The target was the large ribosomal subunit protein mL53 from Gastropoda, or possibly one domain of it. Its site combined nonpolar and acidic helix surfaces with an adjoining strand and several loops.

Target sequence: MAFAIRKATTYLIKRMHLRPVRRVKFTFDPYMKNAVSIRDVASTLHMPDILETNQGTLLKFDIKSDRSEPQMDVEFNDGHKLIFKTGHLTQLEILDYLYELVDEKDPKKSEGPEIATKSSKIGKMKGKKK

Starting antibody Fv: VH: EVQLVQSGAEVKKPGSSVKVSCKASGGSFSSYSFSWVRQAPGQGLEWMGAIMVRFNLANYAQKFQGRVTITADESTSTAYMELSSLRSEDTAVYYCARRAEGGPALQYWGQGTLVTVSS VL: NFMLTQPHSVSESPGKTVTISCTRSSGGYDRLYVQWYQQRPGSAPTTVIYENNERPSGVPDRFSGSIDSSSNSASLTISGLKTEDEADYYCQSKGDGIFSDVFGGGTKLTVL

Folding the sequences together gives this model.
Amino acid sequence: MAFAIRKATTYLIKRMHLRPVRRVKFTFDPYMKNAVSIRDVASTLHMPDILETNQGTLLKFDIKSDRSEPQMDVEFNDGHKLIFKTGHLTQLEILDYLYELVDEKDPKKSEGPEIATKSSKIGKMKGKKK
Amino acid sequence: EVQLVQSGAEVKKPGSSVKVSCKASGGSFSSYSFSWVRQAPGQGLEWMGAIMVRFNLANYAQKFQGRVTITADESTSTAYMELSSLRSEDTAVYYCARRAEGGPALQYWGQGTLVTVSS
Amino acid sequence: NFMLTQPHSVSESPGKTVTISCTRSSGGYDRLYVQWYQQRPGSAPTTVIYENNERPSGVPDRFSGSIDSSSNSASLTISGLKTEDEADYYCQSKGDGIFSDVFGGGTKLTVL
């Protein structure tokens, strides 16, 4: 189990990027036990290889001392906002959900004319783009 | 709209195995985890295990470890639960459920599959 | 590992308010995170409260949830009880393992 989790986490970290991401906010109390996963994700997204994918992405910490529940807010360049209630999610779960959206919204996967409609999802081909 | 449609009811003999399917429609299949939960007649909900589809990574409740196998087939958007060495106390309705995006809730539930184990 | 304990049954009259408790047994260093499911006879469970106090679209606001960290418990409150609220109610939290879930034993609500 532990090896499989590390392998899956490594897979996601190697493919993670911030290209479609405008802003990420990490809200947590560092003394809460359930803040481990949001801290691990924050550490992951601050890795140089990932930061270099979009130097314009704003990564912000909102550190609490009031036993606040941990929360990660992600805003994408297209205005889509995603809220992770991380207190009962593992690093692997958070990265997997985030990866799906950054992969879907990756501007490098769209090499033809930009499609500005909801139907732009019709052309999405997982694992076949690069 | 996300829907989970399960395979039909089954009648099984003790000692045999059952494999229940759960076909998901709507959205990406690979980015979700699916839990399997059973309910014996007149009893509560009991978690059996779950799978993270992208990695084919399953985790099982201690009670079912060694008897349950949970798998997924991305090409058909279908999750499976197989329970072996069936006993009469395994008679139950078996549910699949998909976890909410970004949260801890089991947001979508299949209609349930009745498995009856009788001699 | 922990357990979630619910009363076996509760009853109350139409128009009144009922509260169903869900108490976590041990290990409560982290705040309790609870979902509530309604299950009518012959039907799959449906979510009525998630993440302690959030309602899915379509769930009436007479359903509310709360937690009490000092007692390591959660509560589902249903005000203005209606006969259609008669159902089994389950609390649930994520367990200690990856993707694991813990359910309470369930509470039968009778509307008299």

All structures and binding outcomes here were computed, not measured. Numbering ran sequentially along each chain. Each trial was built on the reference, the best design up to that point, which initially was the starting Fv.

## Trial 1

The substitutions were G to E at heavy position 102 and F to H at light position 99. The glycine had shared a backbone hydrogen bond with target K85, and the phenylalanine had rested against target E93. The computed interface was likely worse than that of the reference. No reliable pose emerged, leaving the cause unresolved.

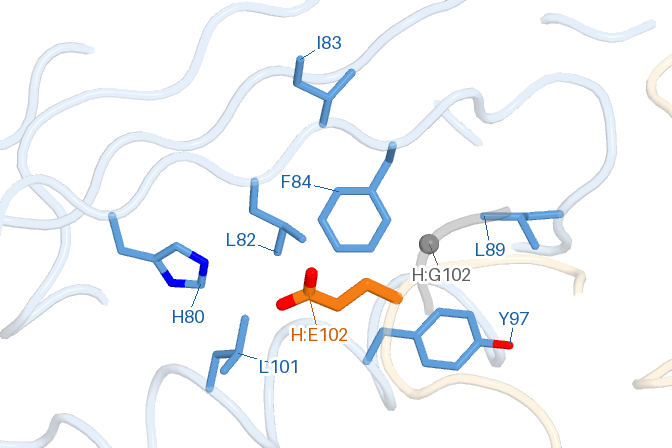
G to E at heavy position 102 near target L82, F84 and Y97, with the old side chain gray, the new one orange and target residues blue. In every panel, a dashed line is a polar contact in that particular model; some don't hold up in repeat predictions, and the text doesn't count them.

## Trial 2

F to I at heavy position 55 accompanied G to L at heavy position 102. The phenylalanine had covered target A8, Y11, L12 and L92, while the glycine had bonded to target K85. Relative to the reference, the pair made the predicted interaction far weaker. The pose was uncertain, but isoleucine may have covered the helical patch less fully.

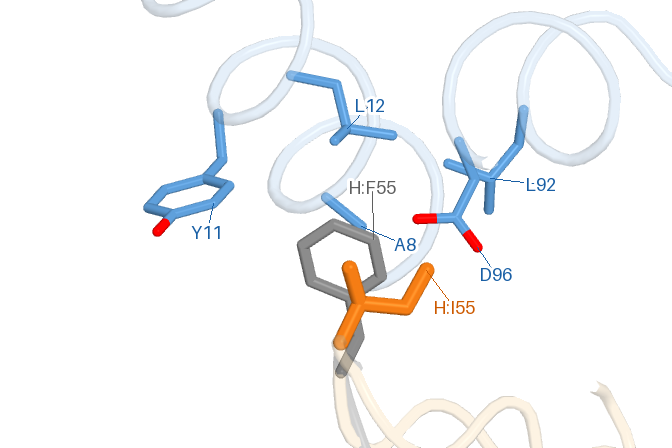
F to I at heavy position 55, beside target A8, Y11, L12 and L92.

## Trial 3

This trial combined Y to L at heavy position 32, F to W at heavy 55 and K to A at light 94. The tyrosine had grazed target Y97, the phenylalanine had covered the patch around target Y11, and the lysine had hydrogen-bonded to the target H88 backbone and paired with target E93. Carrying all three, the binder was expected to attach less firmly. Its placement was unclear, though losing the salt bridge plausibly contributed.

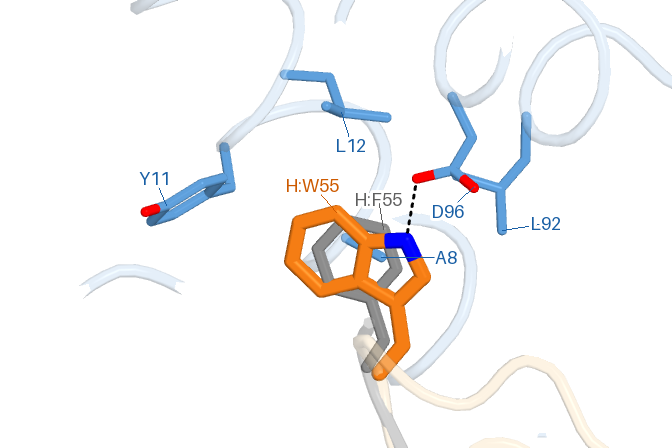
F to W at heavy position 55, beside target Y11, L12 and L92.

## Trial 4

S to T at heavy position 30 came with F to R at heavy position 55. The serine had brushed target D96, and the phenylalanine had lain against target A8, Y11, L12 and L92. The prediction flagged the pair as probably much looser than the reference. No dependable pose resulted; a charge on that largely nonpolar patch was a plausible cause.

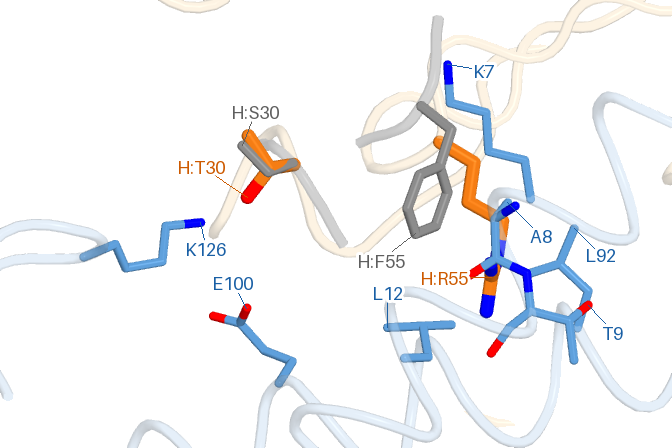
F to R at heavy 55 and S to T at heavy 30, overlaid on the reference pose near target A8, L12, L92 and E100.

## Trial 5

The substitutions were G to D at heavy position 103, which had just reached target L89, and Y to E at light position 33, which had contacted target E69, K85 and H88. The predicted effect on affinity was detrimental. New contacts could not be assigned, but the glutamate may have repelled target E69.

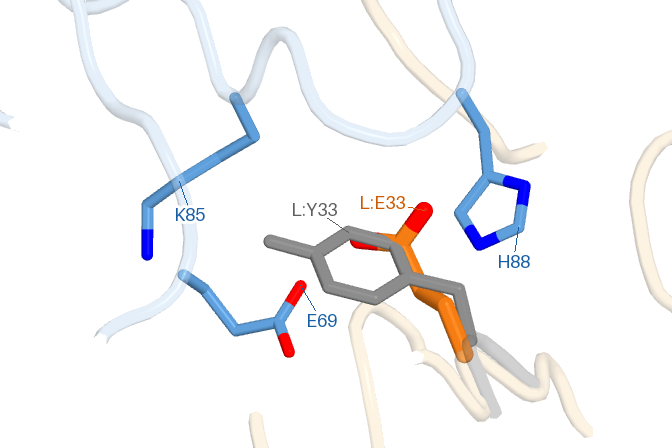
Y to E at light position 33, overlaid on the reference pose near target E69, K85 and H88.

## Trial 6

F to R at heavy position 55 was paired with R to Y at light position 31. The phenylalanine had covered the helical patch, and light R31 had bonded to the target R67 backbone and formed a salt bridge with target E69. The modelled interface was likely far worse than the reference's. The pose was unsettled, and losing either the ring or the bridge could have mattered.

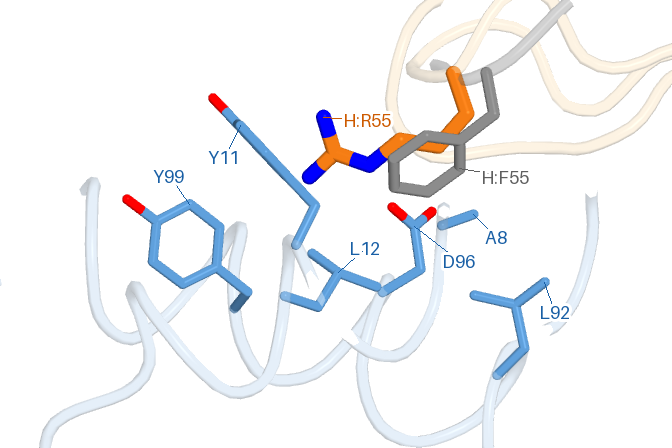
F to R at heavy position 55, beside target Y11, L12 and D96.

## Trial 7

The light chain took D to W at position 30, R to H at 31 and K to Q at 94. The old residues had hydrogen-bonded to the target backbone at K33, R67 and H88, respectively. Together the substitutions made the predicted interaction much weaker than the reference's. No trustworthy pose was obtained, but removing the salt bridges to target E69 and E93 may have been costly.

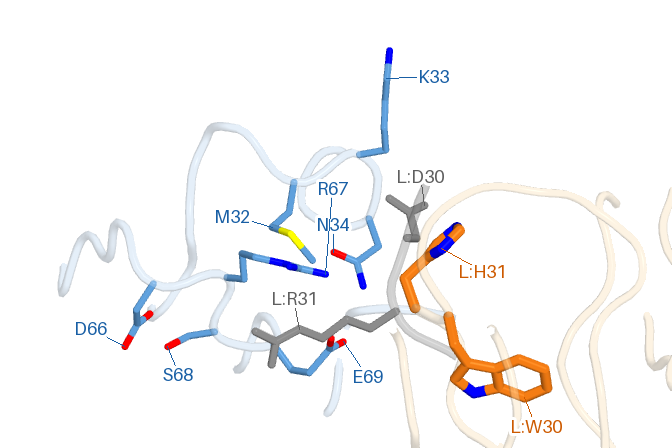
R to H at light 31 and D to W at light 30, overlaid on the reference pose near target K33, R67 and E69.

## Trial 8

L to I at heavy position 57 joined Y to H at light 29 and Y to R at light 33. The leucine had touched target M1 and I5, light Y29 had lacked a steady partner, and light Y33 had met target E69, K85 and H88. With these, the binder was predicted to hold less firmly. Its position was uncertain; arginine may have been unwelcome beside target K85.

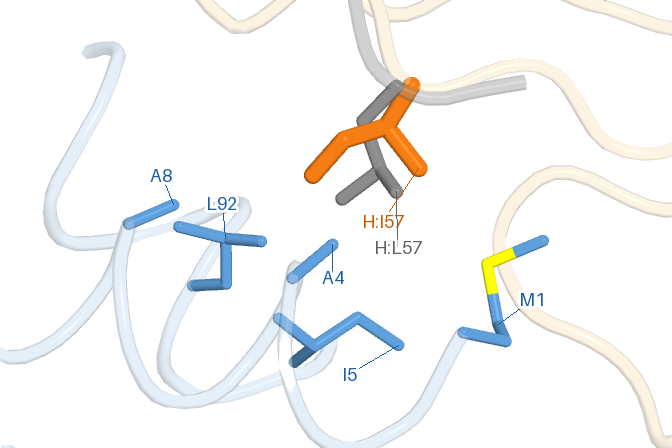
L to I at heavy position 57, near target M1 and I5.

## Trial 9

The light chain received D to G at position 30, which had bonded to target K33, and Y to I at position 33, which had contacted target E69, K85 and H88. The prediction marked this pair as probably looser than the reference. No clear pose emerged, though both substitutions removed polar groups that may have suited this polar surface. The starting design remained the reference.

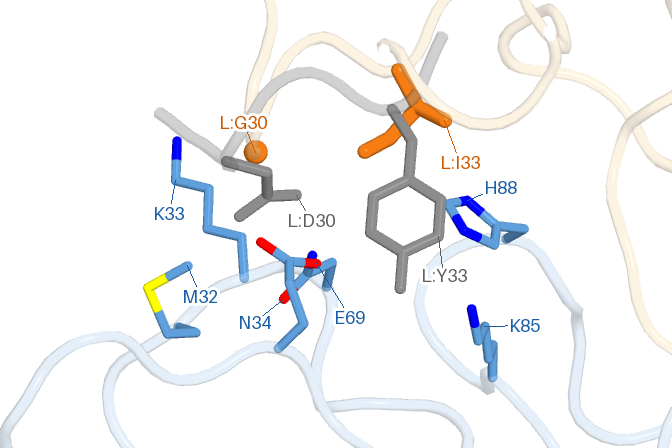
Y to I at light 33 and D to G at light 30, near target K33, E69 and H88.

## Trial 10

This trial combined G to L at heavy position 103, Y to D at light 29 and F to Y at light 99. The glycine had grazed target L89, the tyrosine had made no lasting contact, and the phenylalanine had rested on target E93. The expected effect on affinity was beneficial, and all three entered the reference.

In a shifted pose, heavy L103 met target K128, light D29 formed a salt bridge with target K33, and light Y99 added a backbone hydrogen bond to target E93. These gains apparently outweighed a lost hydrogen bond between heavy S28 and target E100, though no substitution could be credited alone.

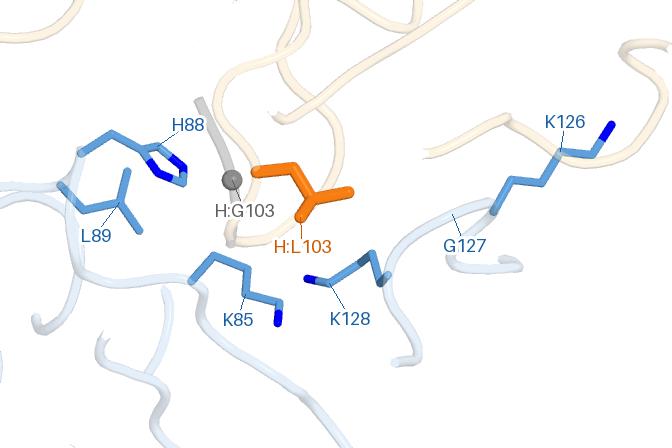
G to L at heavy position 103, near target L89 and K128.

## Trial 11

F to L at heavy position 55 came with G to D at heavy position 102. The phenylalanine had covered target A8, Y11 and L12, and the glycine had skimmed target I83, F84, K85, L89 and Y97. The computed interface was likely much worse than that of the reference. Without a reliable pose, the missing ring and a charge in mostly nonpolar surroundings both remained suspects.

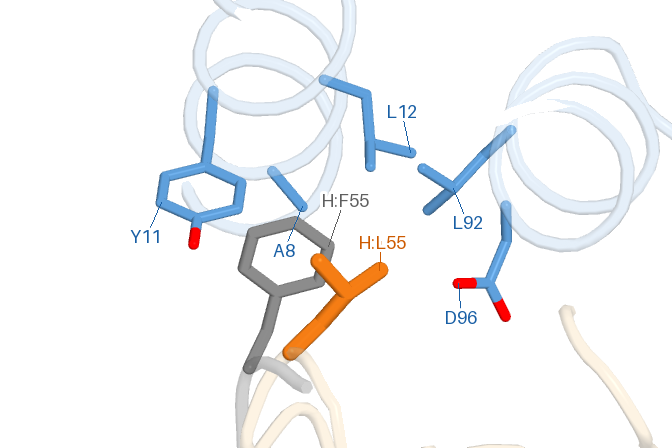
F to L at heavy position 55, beside target A8, Y11 and L12.

## Trial 12

The heavy chain took Y to S at position 32, which had leaned on target E100, and G to T at position 102, which had skimmed the surface around target F84. Relative to the reference, the pair made the predicted interaction stronger, and both were kept.

The pose moved again. Heavy S32 had no steady partner, heavy T102 settled against target L82, F84 and Y97, and light E51 gained a hydrogen bond to target H88. A small, uncharged side chain may have filled spare room, although removing the tyrosine could also have helped.

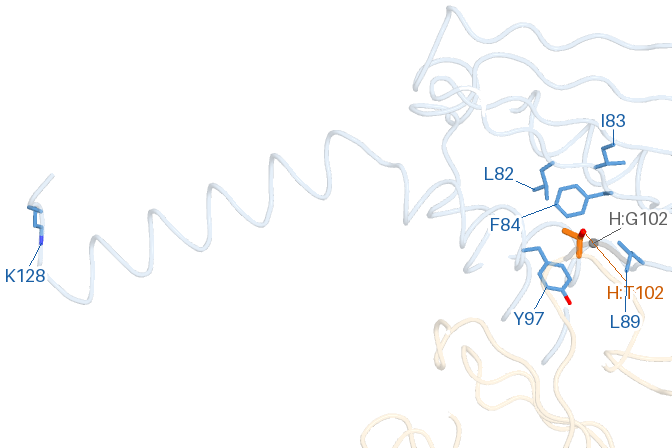
G to T at heavy position 102, near target L82, F84 and Y97.

## Trial 13

A to V at heavy position 58 accompanied K to N at light 94 and I to Q at light 98. The alanine had brushed target M1, the lysine had contacted target H88 and L89 and paired with E93, and the isoleucine had touched target I5, T90, L92 and E93. Carrying these, the binder was expected to attach less firmly.

Heavy V58 still only brushed target M1, light N94 scarcely reached target H88, and light Q98 hydrogen-bonded to target T90. The lost salt bridge may have dominated, but hydrogen bonds to target E69 and H88 also disappeared elsewhere.

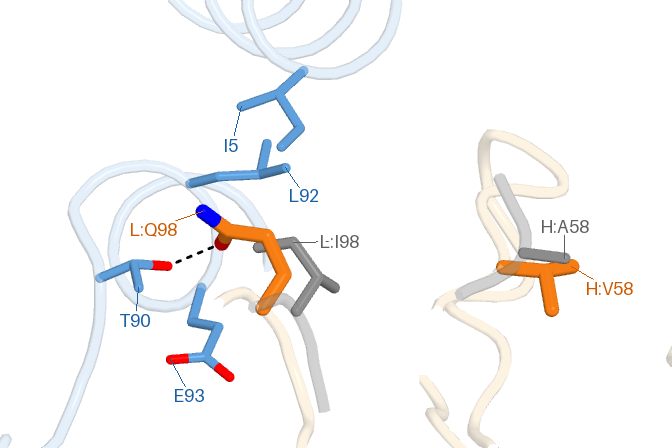
I to Q at light 98 and A to V at heavy 58, with target I5, T90, L92 and E93.

## Trial 14

The substitutions were F to I at heavy position 55, which had covered target A8, Y11 and L12, and D to I at light position 29, which had touched target K33. The prediction flagged them as probably far looser than the reference. Heavy I55 reached target A8, Y11 and L92 but not L12, and light I29 had no stable contact. Poorer helix coverage and the missing charge near target K33 could both have contributed.

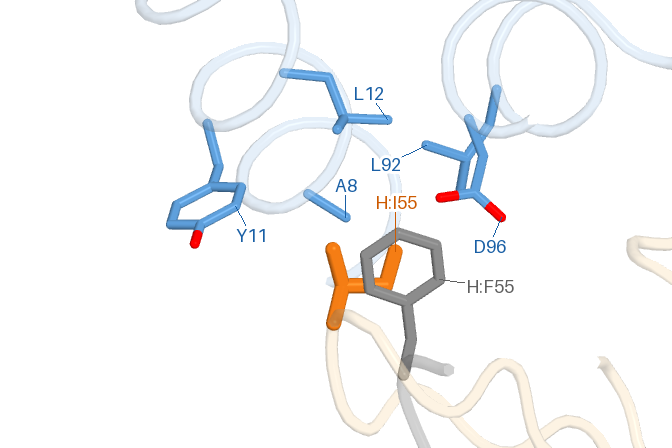
F to I at heavy position 55, beside target A8, Y11, L12 and L92.

## Trial 15

S to T at heavy position 28 was paired with Y to N at light position 33. The serine had grazed target E100, while the tyrosine had hydrogen-bonded to target E69 and lain against G87 and H88. The predicted effect on affinity was beneficial, and both were carried forward. Heavy T28 sat more fully against target E100, and light N33 retained only target H88. These contacts did not readily explain the gain.

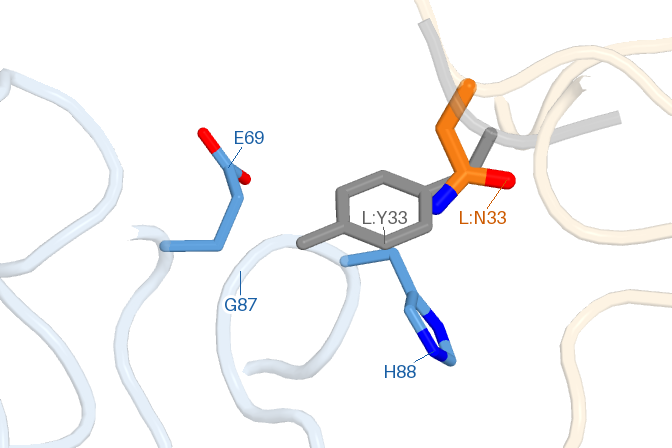
Y to N at light position 33, near target E69, G87 and H88.

## Trial 16

The single substitution was P to I at heavy position 104, where proline had made no steady target contact. The computed interface was likely better than that of the reference, and the substitution was kept.

Heavy I104 rested on target L89, and heavy E101 gained hydrogen bonds to target H80 and Y97 and contact with L82. Heavy T102 left target F84 and Y97, and light K94 lost its bond to the target H88 backbone. Isoleucine probably added nonpolar contact while freeing the loop from proline's constraint.

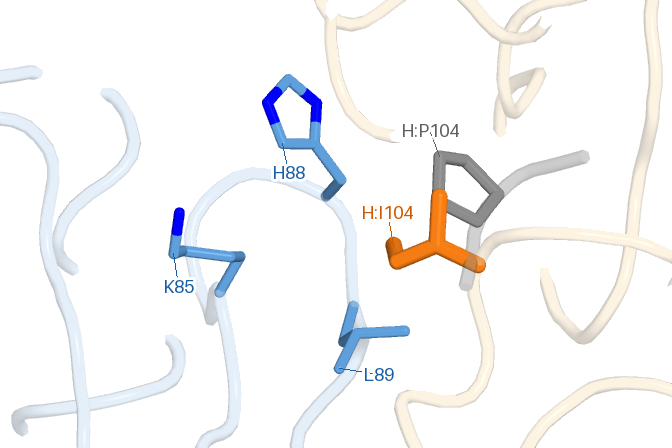
P to I at heavy position 104, near target K85, H88 and L89.

## What the predictions favored

The best design came from trial 16 and was predicted to bind far better than the start. It carried the substitutions of trials 10, 12, 15 and 16.

Final sequence: VH: EVQLVQSGAEVKKPGSSVKVSCKASGGTFSSSSFSWVRQAPGQGLEWMGAIMVRFNLANYAQKFQGRVTITADESTSTAYMELSSLRSEDTAVYYCARRAETLIALQYWGQGTLVTVSS VL: NFMLTQPHSVSESPGKTVTISCTRSSGGDDRLNVQWYQQRPGSAPTTVIYENNERPSGVPDRFSGSIDSSSNSASLTISGLKTEDEADYYCQSKGDGIYSDVFGGGTKLTVL

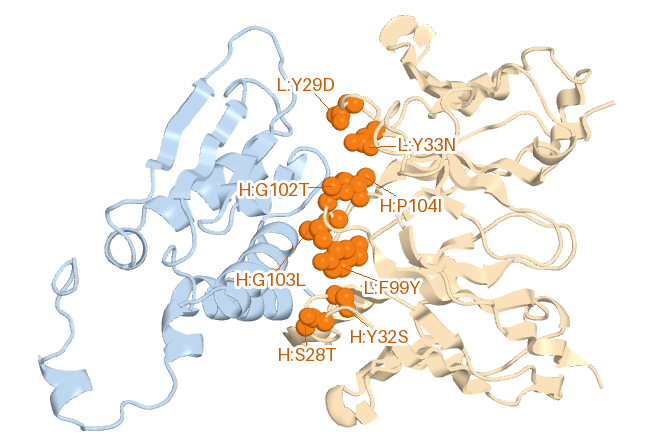
The whole final complex, with the target pale blue, the binder pale orange and side chains that differ from the start as orange spheres.

On the target's helices, the predictions favored phenylalanine at heavy 55 against target A8, Y11 and L12. Nonpolar heavy M52 and light I98 covered target L92, and heavy R54 paired with target D96 and E100, although heavy 52 and 54 were never varied.

In heavy CDR3, they favored a small uncharged residue at 102 and branched nonpolar ones at 103 and 104. Heavy L103 finished against target F84, L89, E93 and Y97, but only position 104 was tested alone. In the light chain, they favored complementary charges, with D29 at target K33, R31 near target E69, E51 at target K85 and K94 at target E93. Neutral, polar light N33 and aromatic light Y99 completed that side.

The predictions argued against replacing heavy F55: variants with isoleucine, leucine or arginine fared far worse, and the one with tryptophan worse. They also disfavored acids at heavy 102 or 103, a charge or isoleucine at light 33, and removal of light D30, R31 or K94. Each of these cautions rested on combined substitutions, so none was established in isolation.